A patch of exposed hydrophobic side chains with positive charges along its edge poses two problems for a binder. The greasy part has to be covered closely, and the charges have to be given partners or left in water. The target here, a glutaredoxin from Pseudomonadota, offered such a patch to a helical minibinder of 94 residues. Every structure and binding outcome below was computed from a model, and none was measured.

Target sequence: MAKITIYTTMFCPYCIRAKKLLKSKGQEFEEIDIGEHPRERAVMMEKAGGARTVPQIFIGDRHVGGCDDLYALERAGKLDPLLA

Starting binder: GNIDSEADVLRAIRKVYRFLRRNGDSEEEMVRALKRRAGDKVSRDKVRSLVRGVRSIQRMLDNGERDEVFREFLRRAKRLLRKFRDVIDDLDDD

A model of the two together, with the target as the first chain:
């Protein structure tokens, strides 16, 4: 039951797609909109090793990466074990 | 004006888009131009969000994209455009 955090902005297609995958797995997650909360951009960047783009996805303290990284884990069968 | 229907949202988007195109070639130029018109009424962060939203939605319109992302962007744009209602009304001469 690791906490899931996704950093987003309002007009972000990849953010919508990433959330869709997480929802398809029955997952609840905290969404942090960095356009509405500019100070959270700095927090995201520090946690994401300097990455500036959205989405950024965290499962617990693990930085998964962006939308493509999340979908790559799914394709490899590695996402479900992280969500358990 | 009222921003209730999808048609209202699209009219507002077209009006803002025309203003942005006349007043900038880059995102930062467009943000600066719209922020100047908005003054203290709306934060720069919200101005940037609207600029990005309007440009994204217009691109989807031009490409004929009408999928679930487009629909969600319109919903989000509606809420944001309502915060700019007075600013948008003052853009009428464009």
């Amino acid at each position: 039951m690791a906490k899931i955090t996704i950093y987003t902005t309002m007009f972000c297609p990849y953010c919508i797609r990433a959330k869709k995958l997480l929802k398809s797995k029955g997952q609840e997650f905290e969404e942090i909109d960095i356009g509405e909360h500019p100070r959270e951009r700095a927090v995201m960047m520090e946690k994401a090793g300097g990455a500036r783009t959205v989405p950024q996805i965290f499962i617990g303290d693990r930085h998964v990466g962006g939308c493509d990284d999340l979908y790559a884990l799914e394709r490899a069968g590695k996402l479900d074990p992280l969500l358990a | 004006g009222n921003i209730d229907s999808e048609a209202d949202v699209l009219r507002a988007i077209r009006k803002v888009y025309r203003f942005l195109r006349r007043n900038g070639d880059s995102e930062e130029e467009m943000v600066r131009a719209l922020k100047r018109r908005a003054g203290d009424k709306v934060s720069r962060d919200k101005v940037r969000s609207l600029v990005r939203g309007v440009r994204s939605i217009q691109r989807m319109l031009d490409n004929g994209e009408r999928d679930e992302v487009f629909r969600e962007f319109l919903r989000r744009a509606k809420r944001l455009l309502r915060k700019f209602r007075d600013v948008i009304d003052d853009l009428d001469d464009d």

The site ran from a target loop (M10, F11 and C12) into a helix (P13, I16, R17, K19 and K20). The starting binder met it mainly with helix 4. Binder F73 lay against target F11, C12, P13 and I16, with A77 and L80 also on F11, V69 on P13 and I16, and E72 on I16. Binder R76 hydrogen-bonded to the backbone of M10 and rested against M10 and F11, near the like charge of K19. Binder E68 formed a salt bridge with target K20, while R52, on helix 3, sat close to target R41. Edits always refer to the binder.

Trial 1 made E68W/R76W, and predicted binding was far weaker. The model could no longer place the binder reliably. Two bulky indoles had replaced flexible, charged side chains, removing the acid that paired with target K20 and the arginine that bonded to M10. Either lost polar contacts or crowding could have been responsible, and the starting binder remained the best design so far.

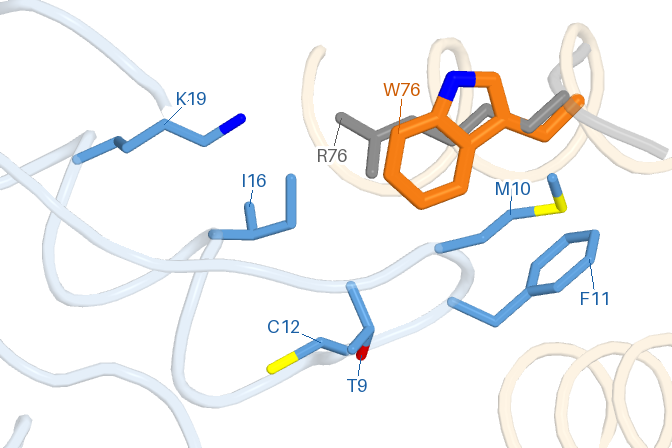
R76W beside target M10, F11, I16 and K19, with the old side chain in gray, the new one in orange and target residues in blue. In every panel, a dashed line is a polar contact in that particular model; only those that persist from model to model count as bonds in the text.

In trial 2, G53V/E72F was predicted to be strongly deleterious, and no trustworthy complex emerged. Binder G53, on helix 3, had only grazed target F11, and E72 had leaned on I16. More hydrophobic surface near these residues sounds attractive, but it pays only if there is room for it.

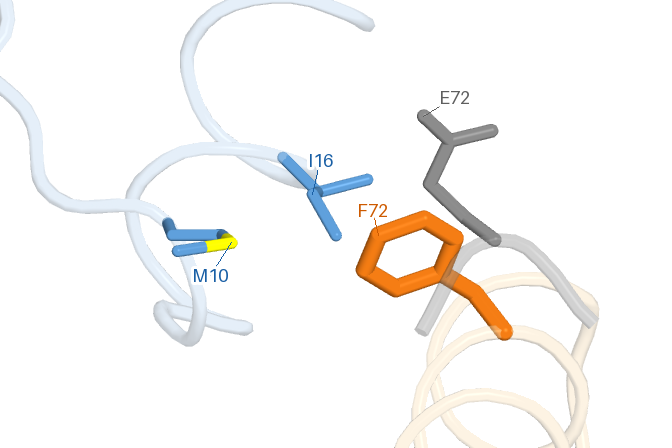
E72F with target M10 and I16.

Trial 3, G53M/R76V, was also expected to hurt badly. The binder's placement was again uncertain. Valine cannot make the side-chain hydrogen bond that R76 gave to target M10, and methionine added a long side chain where glycine had none.

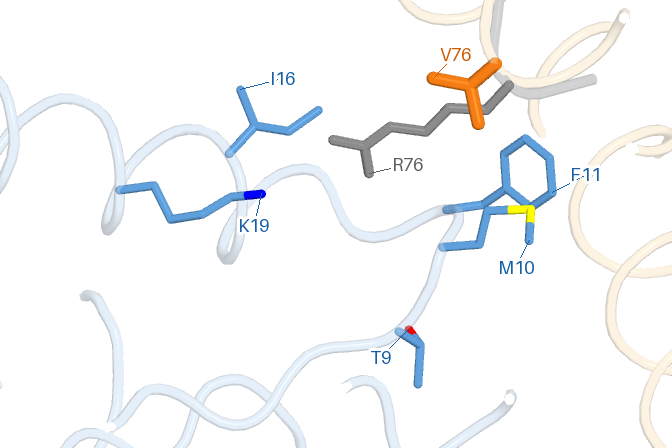
R76V near target M10, F11 and I16, with the variant laid onto the earlier design's pose.

With R76H/L80Q in trial 4, predicted binding was weaker. Binder H76 kept the hydrogen bond to the target M10 backbone but lost arginine's packing, while Q80 touched both M10 and F11. The whole binder shifted: L50 reached F11, S56 reached P13, V69 left P13, and R48 came near the like charge of target R41. Keeping the hydrogen bond was evidently not enough to offset the other changes.

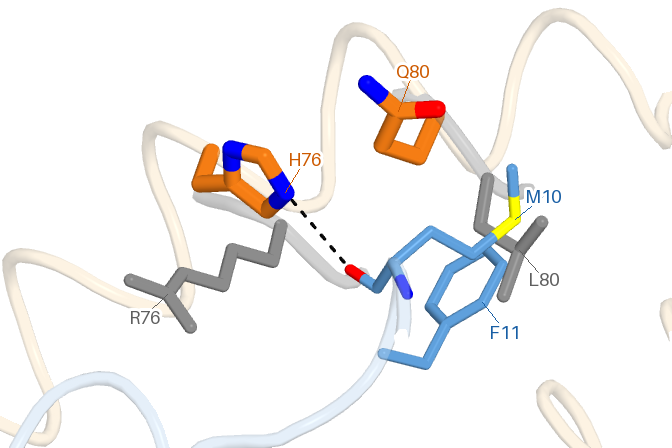
R76H/L80Q with target M10 and F11, the old binder laid onto the new pose.

Trial 5 tried E72D/L80E, which was predicted to be highly deleterious and left the binding mode unresolved. Aspartate shortened the side chain that had reached target I16, and glutamate put a charge where leucine had covered F11. Both plausibly made poorer neighbors for a nonpolar surface.

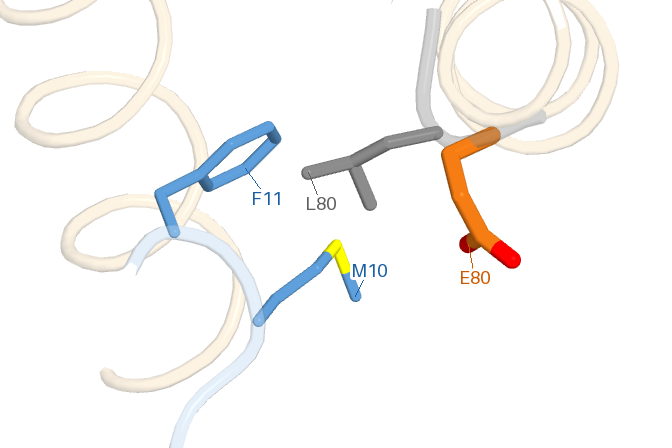
L80E near target M10 and F11, with the variant laid onto the earlier design's pose.

In trial 6, D45R/F73L was predicted to be beneficial. On helix 3, binder D45 had just brushed target G35 and P38, whereas the longer R45 lay against P38. L73 gave up the contact with C12 but kept F11, P13 and I16, and R76 now reached I16 too. The smaller leucine may have let the surfaces settle together, although the credit could belong to either edit. This became the best design so far, and both edits were carried forward.

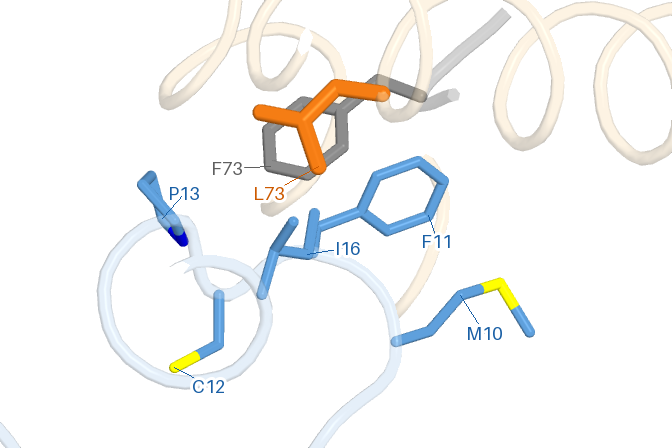
F73L among target F11, C12, P13 and I16.

Trial 7 added M60L/L80F, a pair expected to hurt. Binder M60, on helix 3, had skimmed target P13 and R17, but leucine held no lasting contact. F80 touched M10 as well as F11, while binder A77 lost F11. The larger ring may have gained its contact at its neighbor's expense.

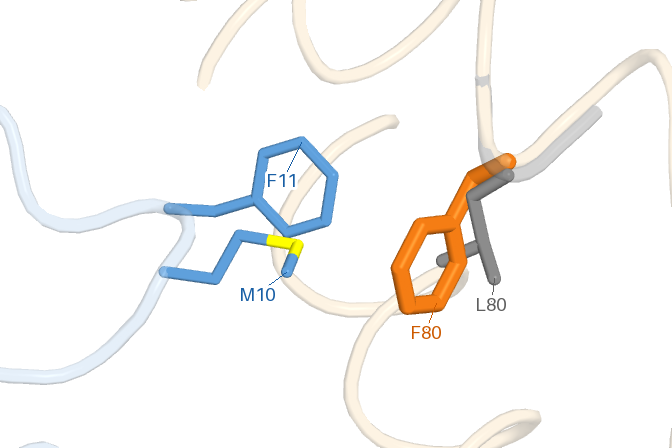
L80F beside target M10 and F11.

For G53A/A77K in trial 8, predicted binding fell sharply. No dependable pose was found. Both positions had small residues next to target F11, and although alanine added only a methyl group, lysine added length and charge. A tight space around the F11 ring would explain the result.

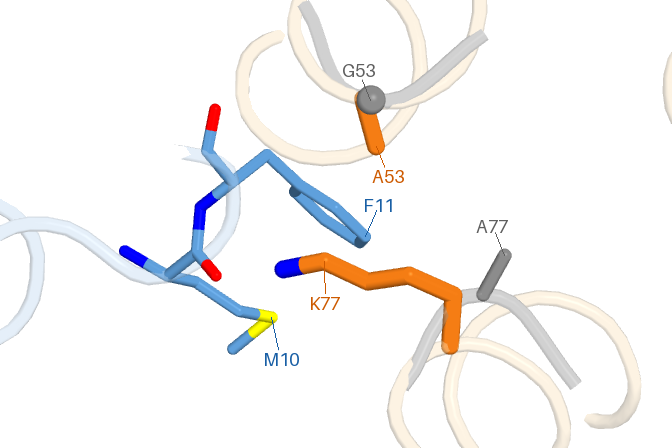
G53A/A77K near target M10 and F11, with the variant laid onto the earlier design's pose.

Trial 9, S49E/G53P, was predicted to be very deleterious, with no clear docking arrangement. Binder S49 had been in slight contact with target M10 and F11, so glutamate brought a charge to a greasy spot. Proline lacks the backbone NH that a helix needs and may have distorted helix 3.

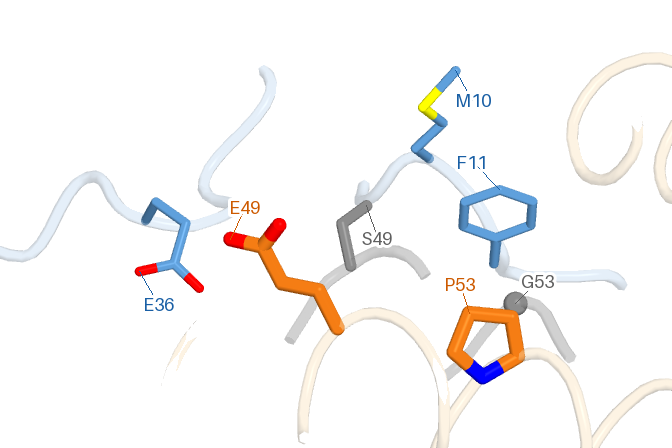
S49E/G53P with target M10, F11 and E36.

In trial 10, M60L/R76K gave weaker predicted binding. Binder L60 again stayed off the target. K76 preserved much of arginine's role, bonding to the M10 backbone and lying along M10 and F11, still near K19, but it missed I16. That loss may have mattered, though M60L had also been part of the setback in trial 7.

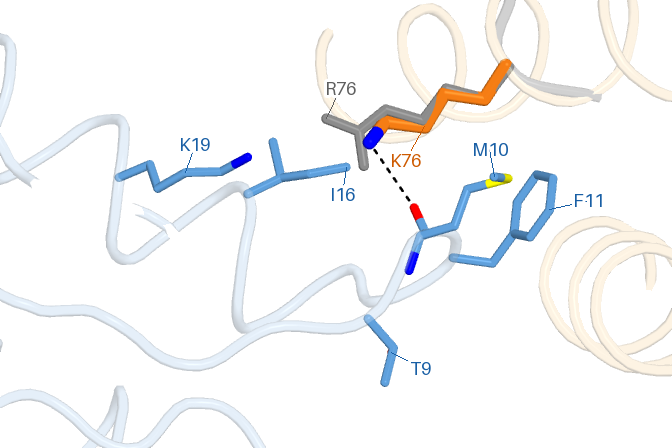
R76K beside target M10, F11, I16 and K19.

R76M/L80E, in trial 11, was expected to hurt. Binder M76 covered target F11 and I16 and removed the positive charge near K19, but lost both the hydrogen bond and the packing with M10. E80 lay against M10 and F11, and binder K46 gained a salt bridge with target E36. The improved charge pairing apparently did not repay the missing hydrogen bond, the acid beside F11, or both.

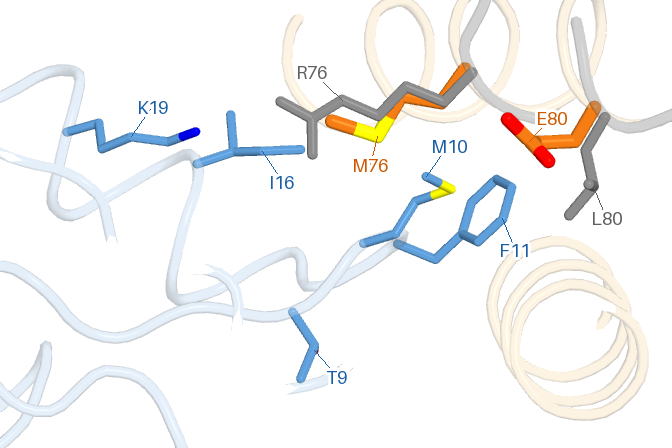
R76M/L80E with target M10, F11, I16 and K19.

Trial 12 made R45L/D67M, and predicted binding was much weaker. Binder L45 still rested on target P38. In a binder loop, D67 had been at the fringe of target R17, and methionine made no regular contact. Losing an acid near an arginine could cost something, but these small contact changes did not explain so large a drop.

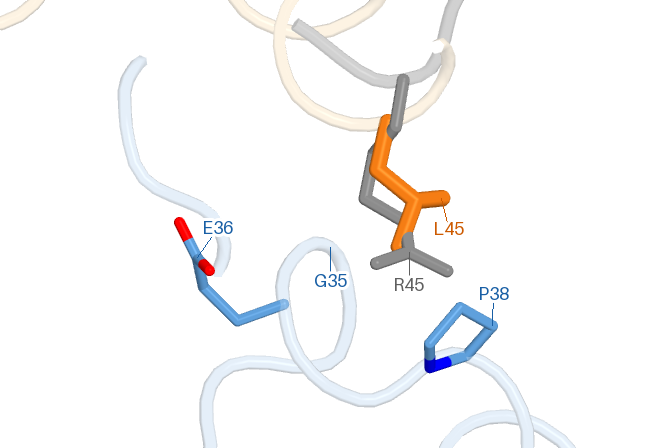
R45L with target G35, E36 and P38.

Trial 13, S49L/R52E, was expected to help. Where serine had hardly reached, binder L49 now sat against target M10 and F11, a natural match for leucine. R52 had by then no consistent target contact, and E52 only brushed F11. Elsewhere, binder S56 gained a hydrogen bond to the F11 backbone, M60 settled onto P13 and D67 formed a salt bridge with R17, while R76 lost its packing against M10. Together the edits seem to have seated helix 3 more closely. The best design so far now carried D45R/S49L/R52E/F73L.

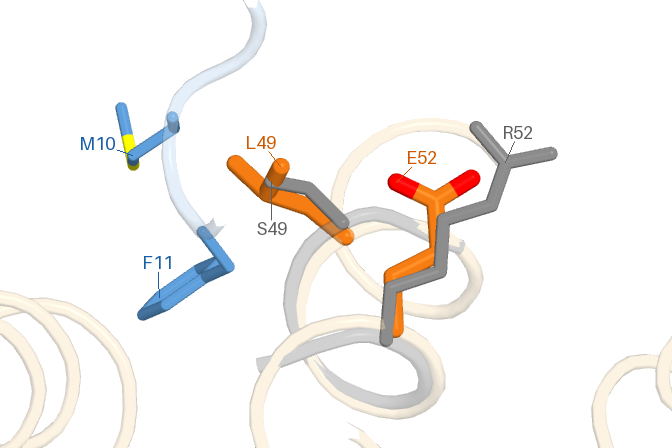
S49L/R52E beside target M10 and F11.

In trial 14, I3L/D86S was predicted to be about neutral. Neither position, one in a loop near the binder's N terminus and the other on helix 4, held a contact with the target before or after. Binder L49 lost its contact with F11 at no clear cost. The edits were not kept.

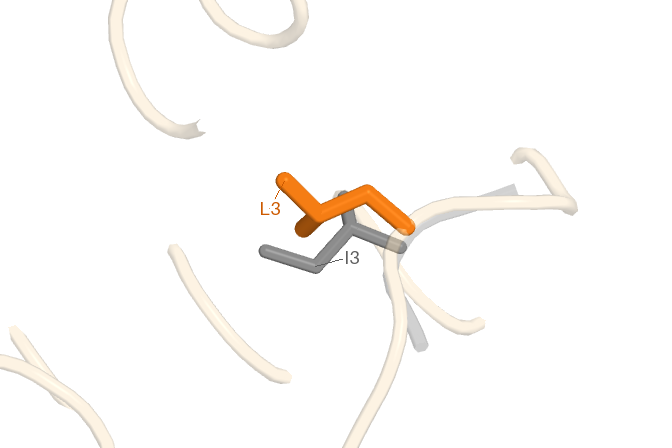
I3L, with no target residue close enough to be drawn.

V69F/R76I, in trial 15, made predicted binding far weaker and the binder's position doubtful. V69 had fitted against target P13 and I16, where a phenyl ring may have been too large. Isoleucine could not replace R76's hydrogen bond to M10, and its branched shape also suits a helix less well than leucine's would.

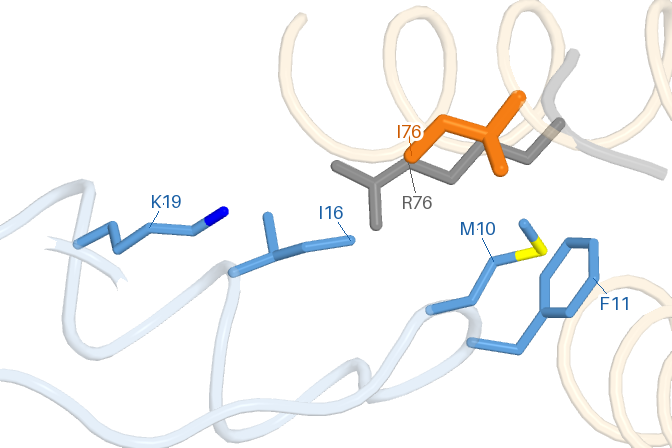
R76I near target M10, F11, I16 and K19.

Trial 16 combined G53Y/L80V and was expected to hurt severely. The model settled on no convincing complex. Both edits bordered target F11: tyrosine demanded far more space than glycine, and valine had less reach than leucine.

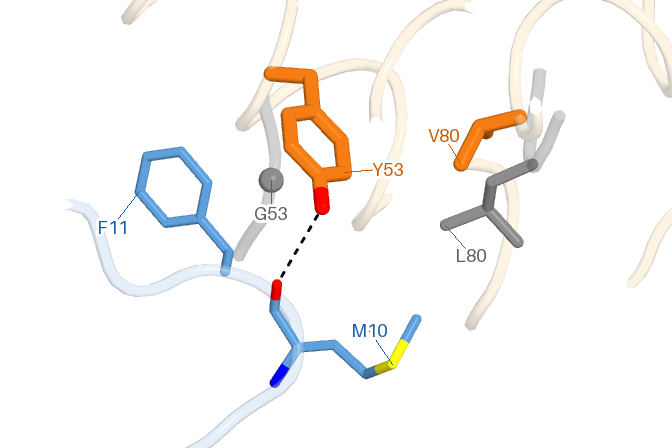
G53Y/L80V with target M10 and F11.

In trial 17, E52H/L73F was predicted to be strongly deleterious. The restored F73 regained target C12, binder R76 lay against M10 again, and H52 hydrogen-bonded to the F11 backbone. However, binder S56 lost its own bond to that backbone, and M60 came off P13. Histidine may have displaced S56, or the larger F73 may have propped helix 3 away, and the paired edits could not separate these explanations.

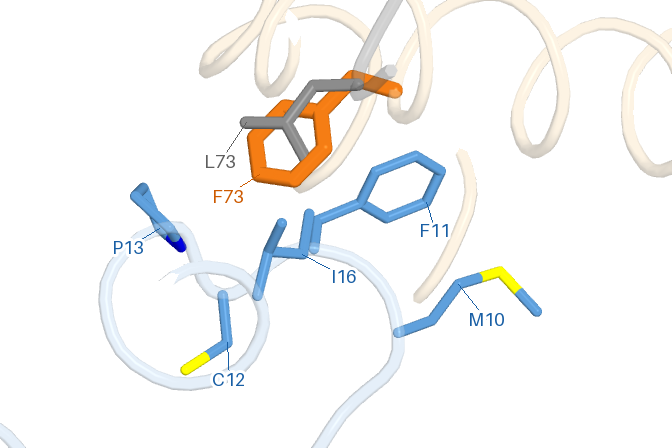
L73F among target F11, C12, P13 and I16.

With G53D/E65A in trial 18, predicted binding dropped steeply, and no credible pose remained. Binder E65, in a loop, had been forming a salt bridge with target R17, which alanine cannot do. Aspartate also brought bulk and charge next to F11. Like every earlier replacement of G53, it came in a variant that could not be placed.

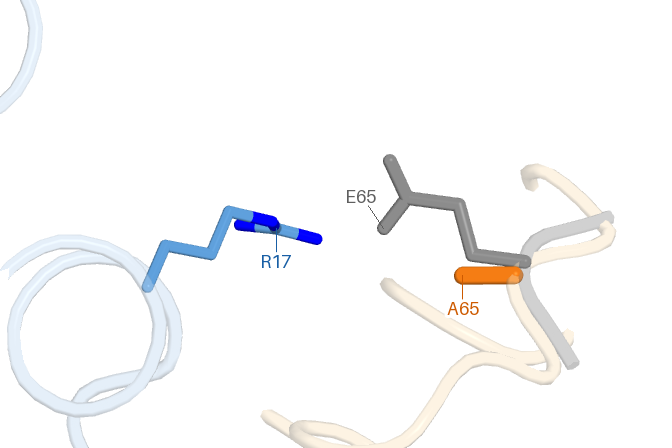
E65A near target R17, with the variant laid onto the earlier design's pose.

Trial 19, R76E/L80F, was expected to hurt greatly. Reversing the charge near target K19 might look sensible, but no salt bridge appeared. Binder E76 hydrogen-bonded to the backbone of F11 instead of M10 and kept its packing with F11, but lost I16. F80 touched M10 and F11, and binder E68 lay against K20. Meanwhile, L49 lost both M10 and F11, and S56 lost its hydrogen bond, suggesting that these helix 4 edits had loosened helix 3.

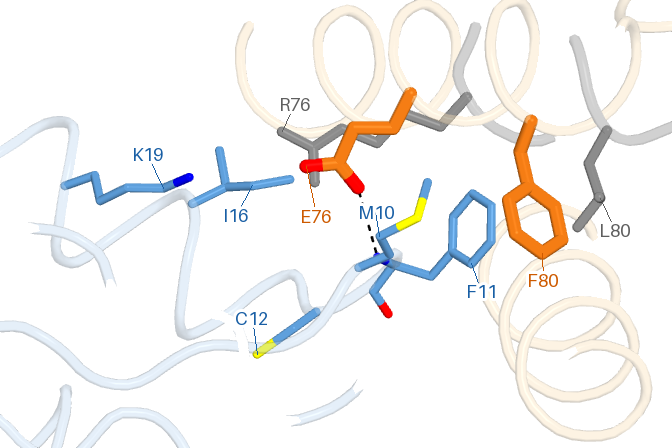
R76E/L80F with target M10, F11, I16 and K19.

The best design overall came from trial 13 and carried D45R/S49L/R52E/F73L. Its predicted binding was far stronger than that of the starting binder, and its interface was modelled with confidence.

Final binder: GNIDSEADVLRAIRKVYRFLRRNGDSEEEMVRALKRRAGDKVSRRKVRLLVEGVRSIQRMLDNGERDEVFRELLRRAKRLLRKFRDVIDDLDDD

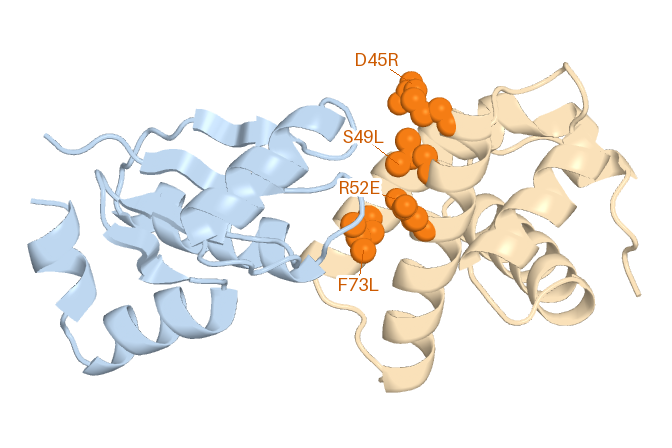
The final complex, with the target in pale blue, the binder in pale orange and the side chains that differ from the start as orange spheres.

For this target, the predictions favor a close nonpolar fit around F11, supplied by binder L49, L73, A77 and L80, with L49 also covering M10. Target P13 and I16 are met by moderately sized side chains: M60, V69 and L73 on P13, and V69, L73 and the stems of E72 and R76 on I16. Polar groups anchor the edges. Binder S56 bonds to the F11 backbone, R76 bonds to the M10 backbone, and the acids E65 and D67 pair with target R17. Binder R45 and E52 arrived with the improvements but held no firm contact in the final model.

The predictions also favor keeping glycine at 53, probably because there is little room, and arginine at 76, which combines reach, packing and a hydrogen bond despite nearby K19. They argue against larger aromatic rings at 69, 72, 73 and 80, against charges at 49, 77 and 80, and against removing the acids beside R17. Since every edit came with a partner, these preferences are inferences, best supported at 53 and 76, where many different replacements all accompanied weaker predicted binding.